# Mutating a minibinder against a polymerase nucleotidyl transferase domain

The target is a polymerase nucleotidyl transferase domain-containing protein from Actinomycetes.

Target sequence: MPSVVSLDHEAISRVAERHGVAELSLFGSAAAGTSHHNSDVDSLVDFLPDRPDPLEDFCALRDDLSRILERDVDLVVKRAIRNPYFRDSALAQAEVVYVADV

Starting binder: PREKEIDYFKNLGINAFAMQGENDENFKRLIKRGKKLAGDDSELFEAFLETLEEERKEYRAAQ

The two are predicted to dock like this:
């Protein structure tokens, strides 16, 4: 039987590995693994070092995740969050969905 | 909707700087990449550029 699209962990891992992700997390309603409405998905990402075209990796990852999750994805690089209170709160709520084997 | 497209490019500018923008040569490459992504849509490019430059300014002020 085909997998339920909203929880396709193999697809998420495949696109994360393709784009050189070190760690990927979801938070909010997406972190609970449920879909109540057409809300955006909030995602935190760290990329592996020395990517030759990290902006391309960012855009491609966002598009691929949106396709897999069937929702708009609000993707944020962890160090782009400058407010330390907000960053710590987001990290406390986040559910890690991919970690690279390094 | 147009508001979401603009927000998309603002988010892109913020994250682009966080990834590579502190190096001046990379910063110039990010501008070129953002222009290519925006195409002929000057409003989307300006949204990207304004946030990219704002992040650079804040980074330098924190050094």
């Amino acid at each position: 039987m085909p997998s339920v699209v909203s929880l396709d962990h193999e697809a998420i891992s495949r696109v994360a590995e393709r784009h050189g992700v070190a760690e990927l997390s979801l938070f909010g309603s997406a972190a609970a693994g449920t879909s109540h409405h057409n809300s955006d998905v909030d995602s935190l990402v760290d990329f592996l070092p020395d990517r030759p075209d990290p902006l391309e990796d960012f855009c491609a990852l966002r598009d691929d995740l949106s396709r897999i999750l069937e929702r708009d994805v609000d993707l944020v690089v962890k160090r782009a969050i400058r407010n330390p209170y907000f960053r710590d709160s987001a990290l406390a709520q986040a559910e890690v969905v991919y970690v690279a084997d390094v | 909707p147009r508001e979401k497209e603009i927000d998309y490019f603002k988010n892109l500018g913020i994250n682009a700087f966080a990834m590579q923008g502190e190096n001046d040569e990379n910063f110039k490459r990010l501008i070129k990449r953002g222009k290519k992504l925006a195409g002929d849509d000057s409003e989307l490019f300006e949204a990207f550029l304004e946030t990219l430059e704002e992040e650079r300014k804040e980074y330098r002020a924190a050094q």

Every structure and change in binding described here is a computed prediction, not a measurement.

## Trial 1: What does N26G do?

Asn26, in the binder's second helix, has no lasting contact with the target.

Result: The mutation is predicted to improve binding, and this design becomes the running best. Gly26 doesn't engage the target either, while binder Asn11 loses its hydrogen bond to target Arg62. The contacts don't explain the gain.

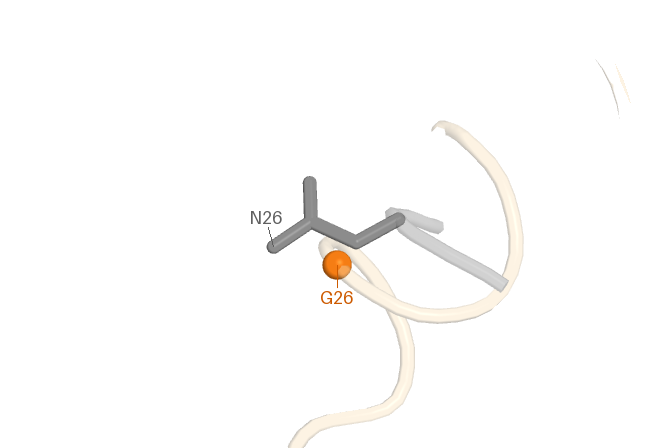
N26G, with the old side chain gray and the new orange; target residues, blue in close-ups, are too distant to appear here. In every panel, a dashed line is a polar contact in that particular model; the text goes by what most predictions agree on, which may be fewer bonds.

## Trial 2: How does E55W fare?

Glu55, in the binder's third helix, forms a salt bridge and a backbone hydrogen bond with target Arg82.

Result: Tryptophan is predicted to impair binding severely, so Glu55 stays. The ring rests against Arg82, but both polar links vanish. Packing is probably a poor substitute for an opposite charge.

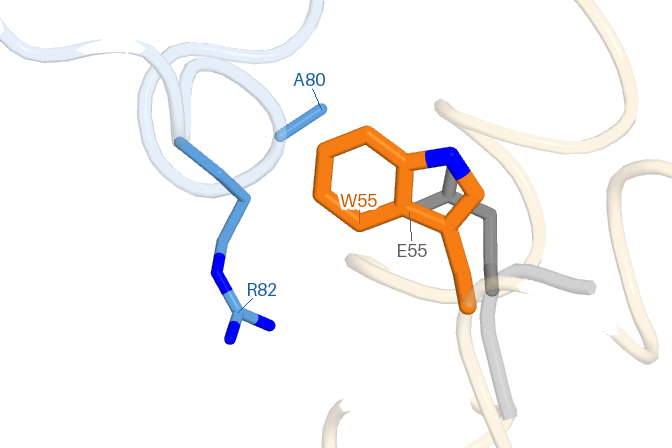
E55W beside target Ala80 and Arg82.

## Trial 3: What happens with N15T?

Asn15, in the binder's first helix, lies against target Phe58 and Val77 and hydrogen-bonds to the Val77 backbone.

Result: This change is predicted to impair binding and is dropped. Thr15 touches both residues without the hydrogen bond, and binder Ala18 loses contact with Val77. Threonine branches close to the backbone, which may suit this helical site poorly.

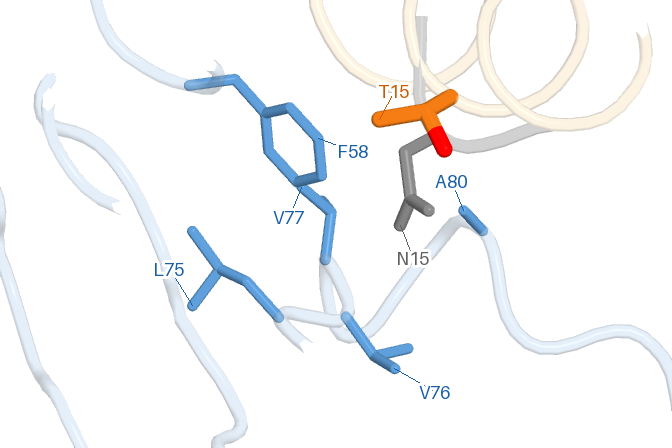
N15T with target Phe58, Leu75, Val76 and Val77.

## Trial 4: What is the effect of Q20E?

Gln20, in the binder's first helix, leans on target Pro54. Glutamate offers a similar shape with a negative charge.

Result: Q20E is predicted to improve binding and joins the running best. Glu20 keeps the Pro54 contact, while binder Arg33 gives up target Leu55 and Glu56 for a hydrogen bond to the target's Pro52 backbone. These shifts offer no clear explanation.

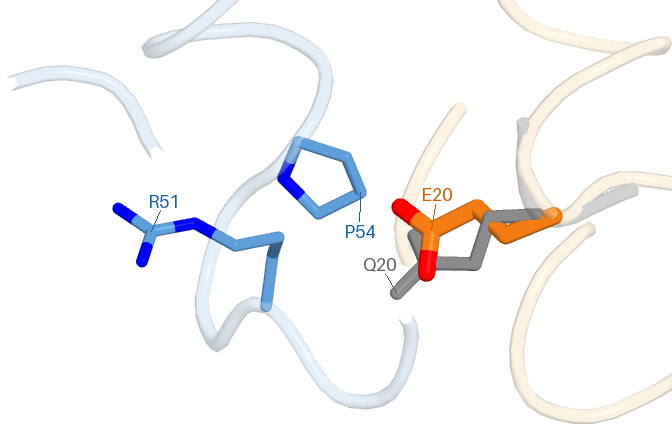
Q20E near target Arg51 and Pro54.

## Trial 5: Does R33K make a difference?

Besides that bond to Pro52, Arg33 in the binder's second helix presses against target Asp53 and forms a salt bridge with it.

Result: Lysine is predicted to improve binding and is carried forward. It keeps the bridge and touches target Leu55, which gains binder Ala16 as a neighbour but loses binder Leu30, Leu37 and Phe48. Binder Asn11 and Asn15 add hydrogen bonds to target Arg62 and the Leu75 backbone, respectively. The smaller side chain may let the first helix settle better.

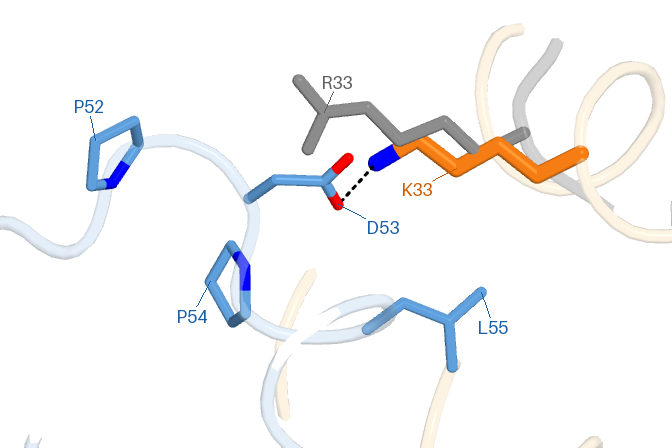
R33K alongside target Pro52, Asp53, Pro54 and Leu55.

## Trial 6: What comes of N15W?

Binder Asn15 now nestles among target Phe58, Val76 and Val77, hydrogen-bonding to the strand backbone at Leu75 and Val77.

Result: The swap is predicted to impair binding greatly and is discarded. No reliable bound arrangement emerges, suggesting that tryptophan is too large for this space.

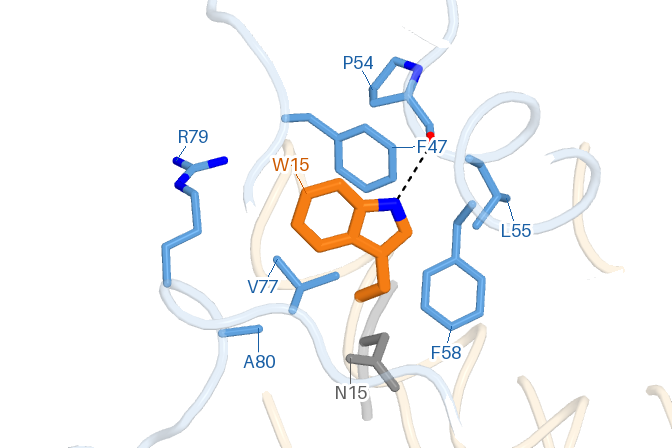
N15W amid target residues including Phe58, Val77 and Ala80.

## Trial 7: What about N15S?

Serine puts a shorter polar group where binder Asn15 meets target Phe58 and the strand from Leu75 to Val77.

Result: N15S is predicted to impair binding, so asparagine remains. Ser15 retains the Phe58 and Val77 contacts, including the Val77 hydrogen bond, but loses Leu75 and Val76. Binder Glu22 also loses its salt bridge to target Arg79. Serine's weak preference for helices may unsettle this segment.

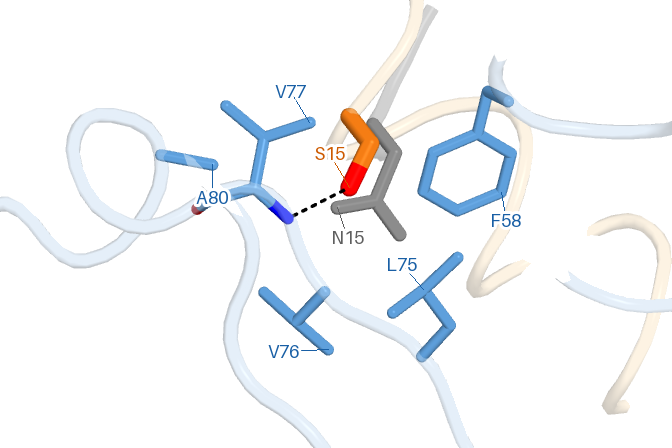
N15S with target Phe58, Leu75, Val76 and Val77.

## Trial 8: Where does A16L lead?

Ala16, in the binder's first helix, touches target Leu55. Leucine is a larger hydrophobic residue.

Result: Leucine is predicted to impair binding sharply and is not kept. It reaches both Leu55 and target Phe58, but binder Leu12 and Met19 lose their hold on Leu55. The extra bulk probably displaces neighbours that already fit.

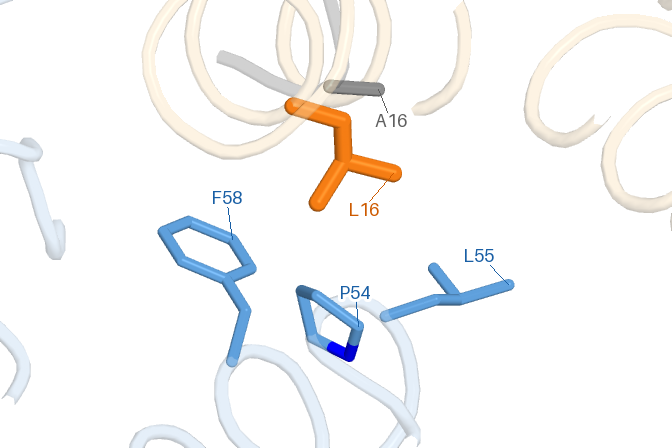
A16L next to target Pro54, Leu55 and Phe58.

## Trial 9: How does Y8R affect binding?

Tyr8, in the binder's first helix, lies along target Arg62 and hydrogen-bonds to it.

Result: Predicted to improve binding, Y8R enters the running best. Arg8 still rests on Arg62 and adds a salt bridge to target Asp63. That attraction plausibly outweighs both the nearby positive charge and the loss of binder Asn11's hydrogen bond to Arg62.

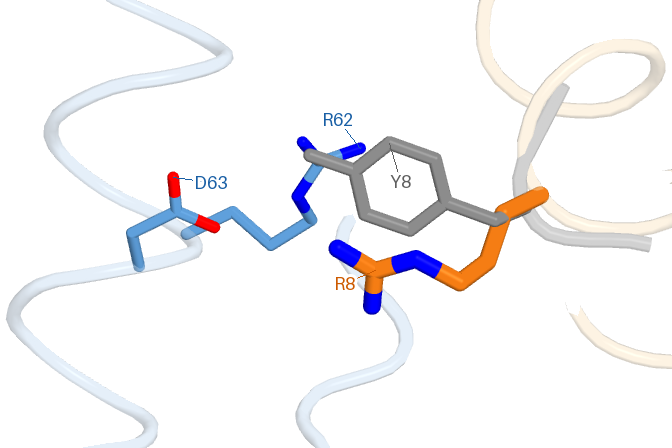
Y8R with target Arg62 and Asp63.

## Trial 10: Does E3R matter?

This mutation reverses the charge of binder Glu3, a first-helix residue with no regular partner on the target.

Result: Predicted binding is essentially unchanged, and Glu3 stays. Arg3 finds no partner either, which may be why its charge matters little.

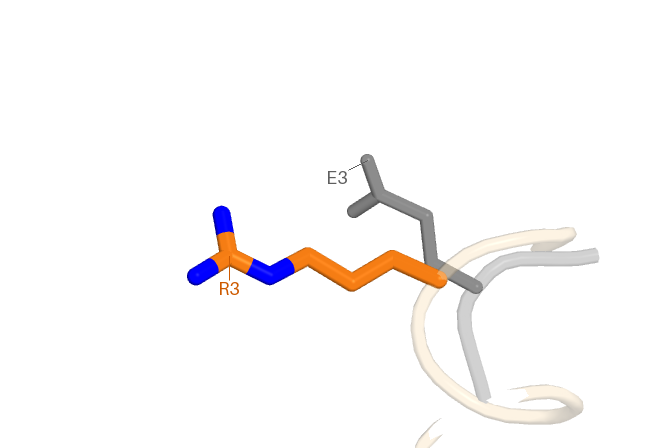
E3R, with no target residue near enough to show.

## Trial 11: What does F45Y change?

Phe45, in the binder's third helix, makes no sustained target contact. Tyrosine adds a hydroxyl to its ring.

Result: The mutation is predicted to leave binding about the same and is set aside. Tyr45 likewise stays out of the interface.

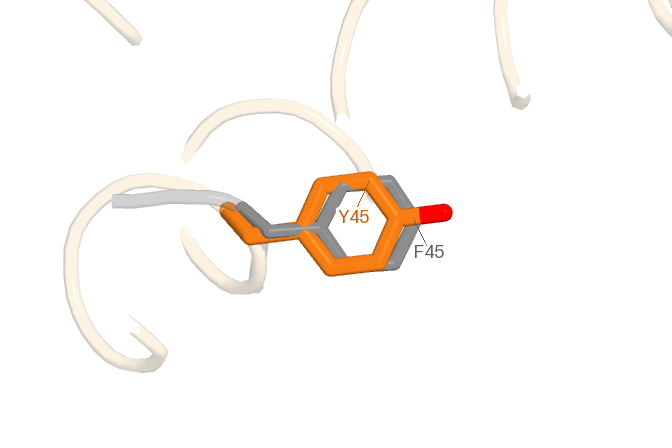
F45Y, with no target residue in drawing range.

## Trial 12: How does K33W turn out?

Binder Lys33 pairs with the negative charge of target Asp53 and touches target Leu55.

Result: K33W is predicted to impair binding heavily, so lysine is retained. Trp33 still meets Leu55 but cannot form the salt bridge, and binder Lys4 loses its own bridge to target Asp40. The site seems to favor a slender, positive side chain.

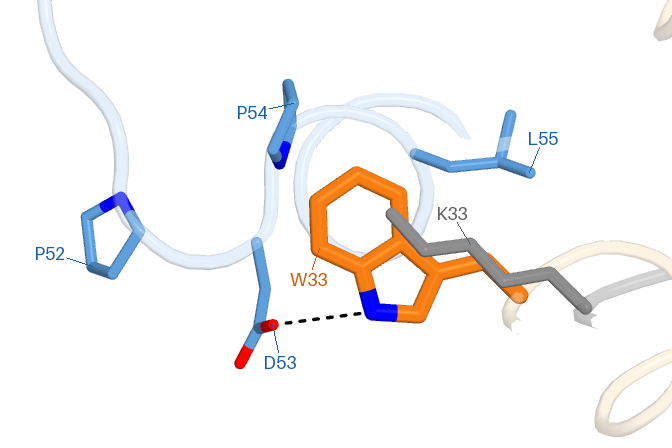
K33W beside target Pro52, Asp53, Pro54 and Leu55.

## Trial 13: What follows from T51S?

This mutation removes a methyl group from binder Thr51, a third-helix residue that doesn't consistently reach the target.

Result: Binding is predicted to hold roughly level, and the running best stands. Ser51 has no lasting target contact either.

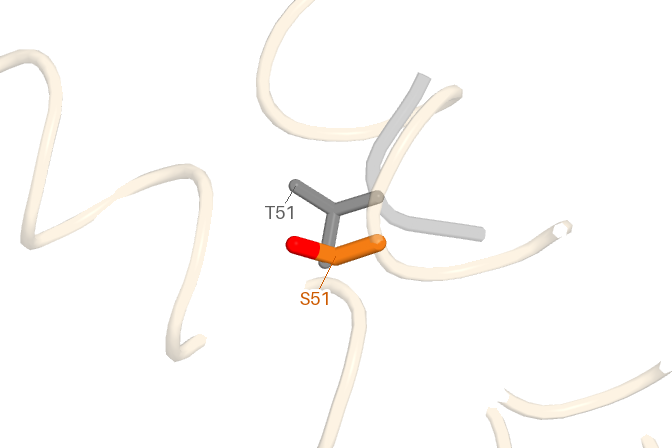
T51S, with no target residue close enough to draw.

## Trial 14: What does N15A do?

Binder Asn15 touches target Phe58 and Val77 and hydrogen-bonds to the Leu75 and Val77 backbone. Alanine removes its amide.

Result: Little change in binding is predicted, and Asn15 stays. Ala15 keeps only the Phe58 contact, so the hydrogen bonds appear dispensable. Alanine's strong helix preference may compensate in a way that serine and threonine cannot.

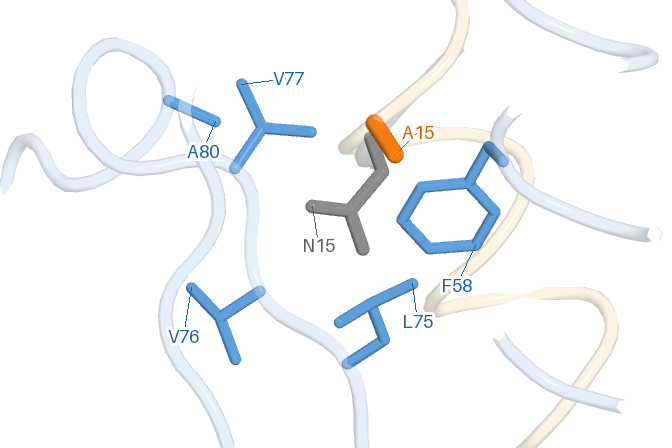
N15A with target Phe58, Leu75, Val76 and Val77.

## Trial 15: How does L30F fare?

Leu30, in the binder's second helix, only grazes target Leu55.

Result: Phenylalanine is predicted to impair binding substantially and is dropped. It contacts target Pro54 and Leu55, and binder Lys33 gains a salt bridge to target Glu56. However, binder Arg8 stops resting on target Arg62, and binder Asn15 loses its bond to target Leu75. The ring may shift how the whole binder sits.

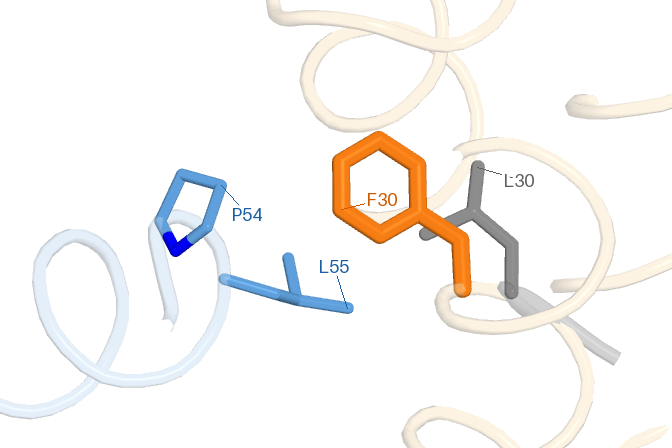
L30F near target Pro54 and Leu55.

## Trial 16: Does K10R shift anything?

Lys10, in the binder's first helix, lacks a persistent target contact. Arginine preserves its charge.

Result: The swap is predicted to make little difference to binding and is not adopted. Arg10 picks up no stable interaction with the target.

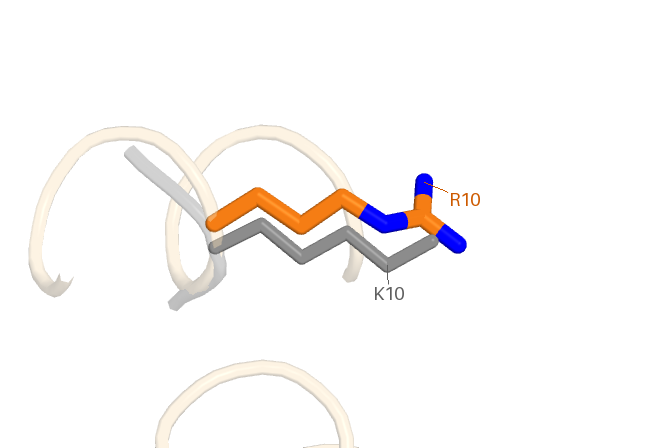
K10R, with the target too far away to show.

## Trial 17: What happens with E20Y?

Binder Glu20 now touches target Pro54 and hydrogen-bonds to the Leu55 backbone, close to the negative charge of target Asp53.

Result: Tyrosine is predicted to impair binding severely, so Glu20 remains. Tyr20 keeps the Pro54 contact and removes the like-charge pairing, but loses the hydrogen bond. A carboxylate probably accepts that bond better than tyrosine or the original glutamine, enough to offset the repulsion.

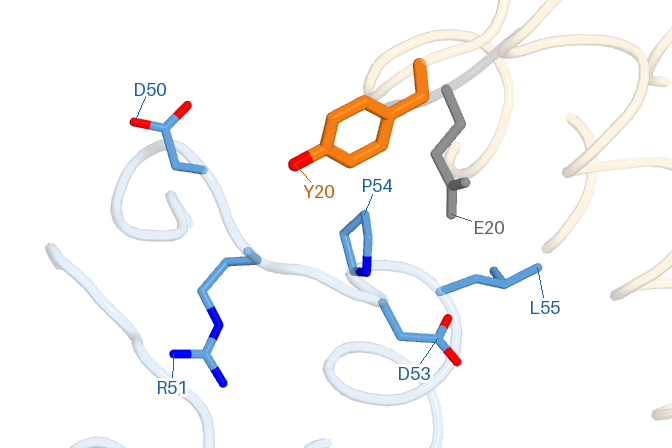
E20Y among target residues including Asp53, Pro54 and Leu55.

## What does this target want from a binder?

The best design overall carries Y8R/Q20E/N26G/R33K. Together these mutations are predicted to improve binding greatly over the start, and the interface is modelled with confidence.

Final binder: PREKEIDRFKNLGINAFAMEGENDEGFKRLIKKGKKLAGDDSELFEAFLETLEEERKEYRAAQ

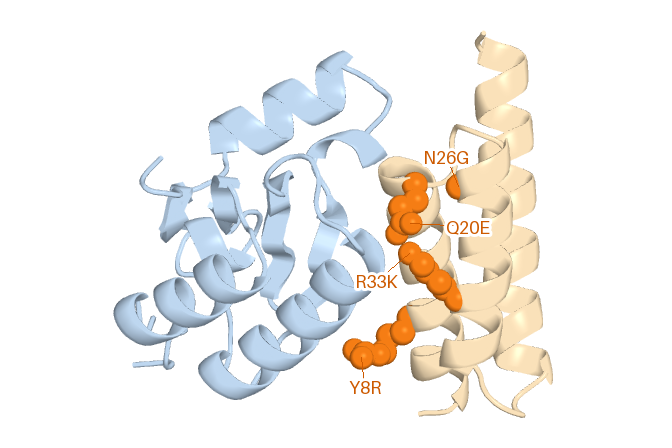
The final complex, with the target pale blue, the binder pale orange and the side chains changed by Y8R/Q20E/N26G/R33K as orange spheres.

The predictions favor a first helix fitted closely to the target's hydrophobic patch of Leu55, Phe58 and Val77. Binder Leu12 and Met19 supply larger nonpolar side chains, while Ala16 and Ala18 stay small, the latter against target Arg79 and Ala80. Of these binder residues, only Ala16 is tested by mutation. Binder position 15 does best with asparagine or alanine.

Around that patch, the predictions favor complementary charges: binder Lys4 with target Asp40 and Asp72, Arg8 with target Asp63, Lys33 with target Asp53, Glu22 with target Arg79, and Glu55 with target Arg82. They also favor glutamate at binder position 20, by the target's Leu55 backbone, and glycine at 26, for reasons the contacts leave open.

They argue against serine or threonine at binder position 15, extra bulk at 15, 16 or 30, and aromatic rings in place of the charges at 20, 33 or 55.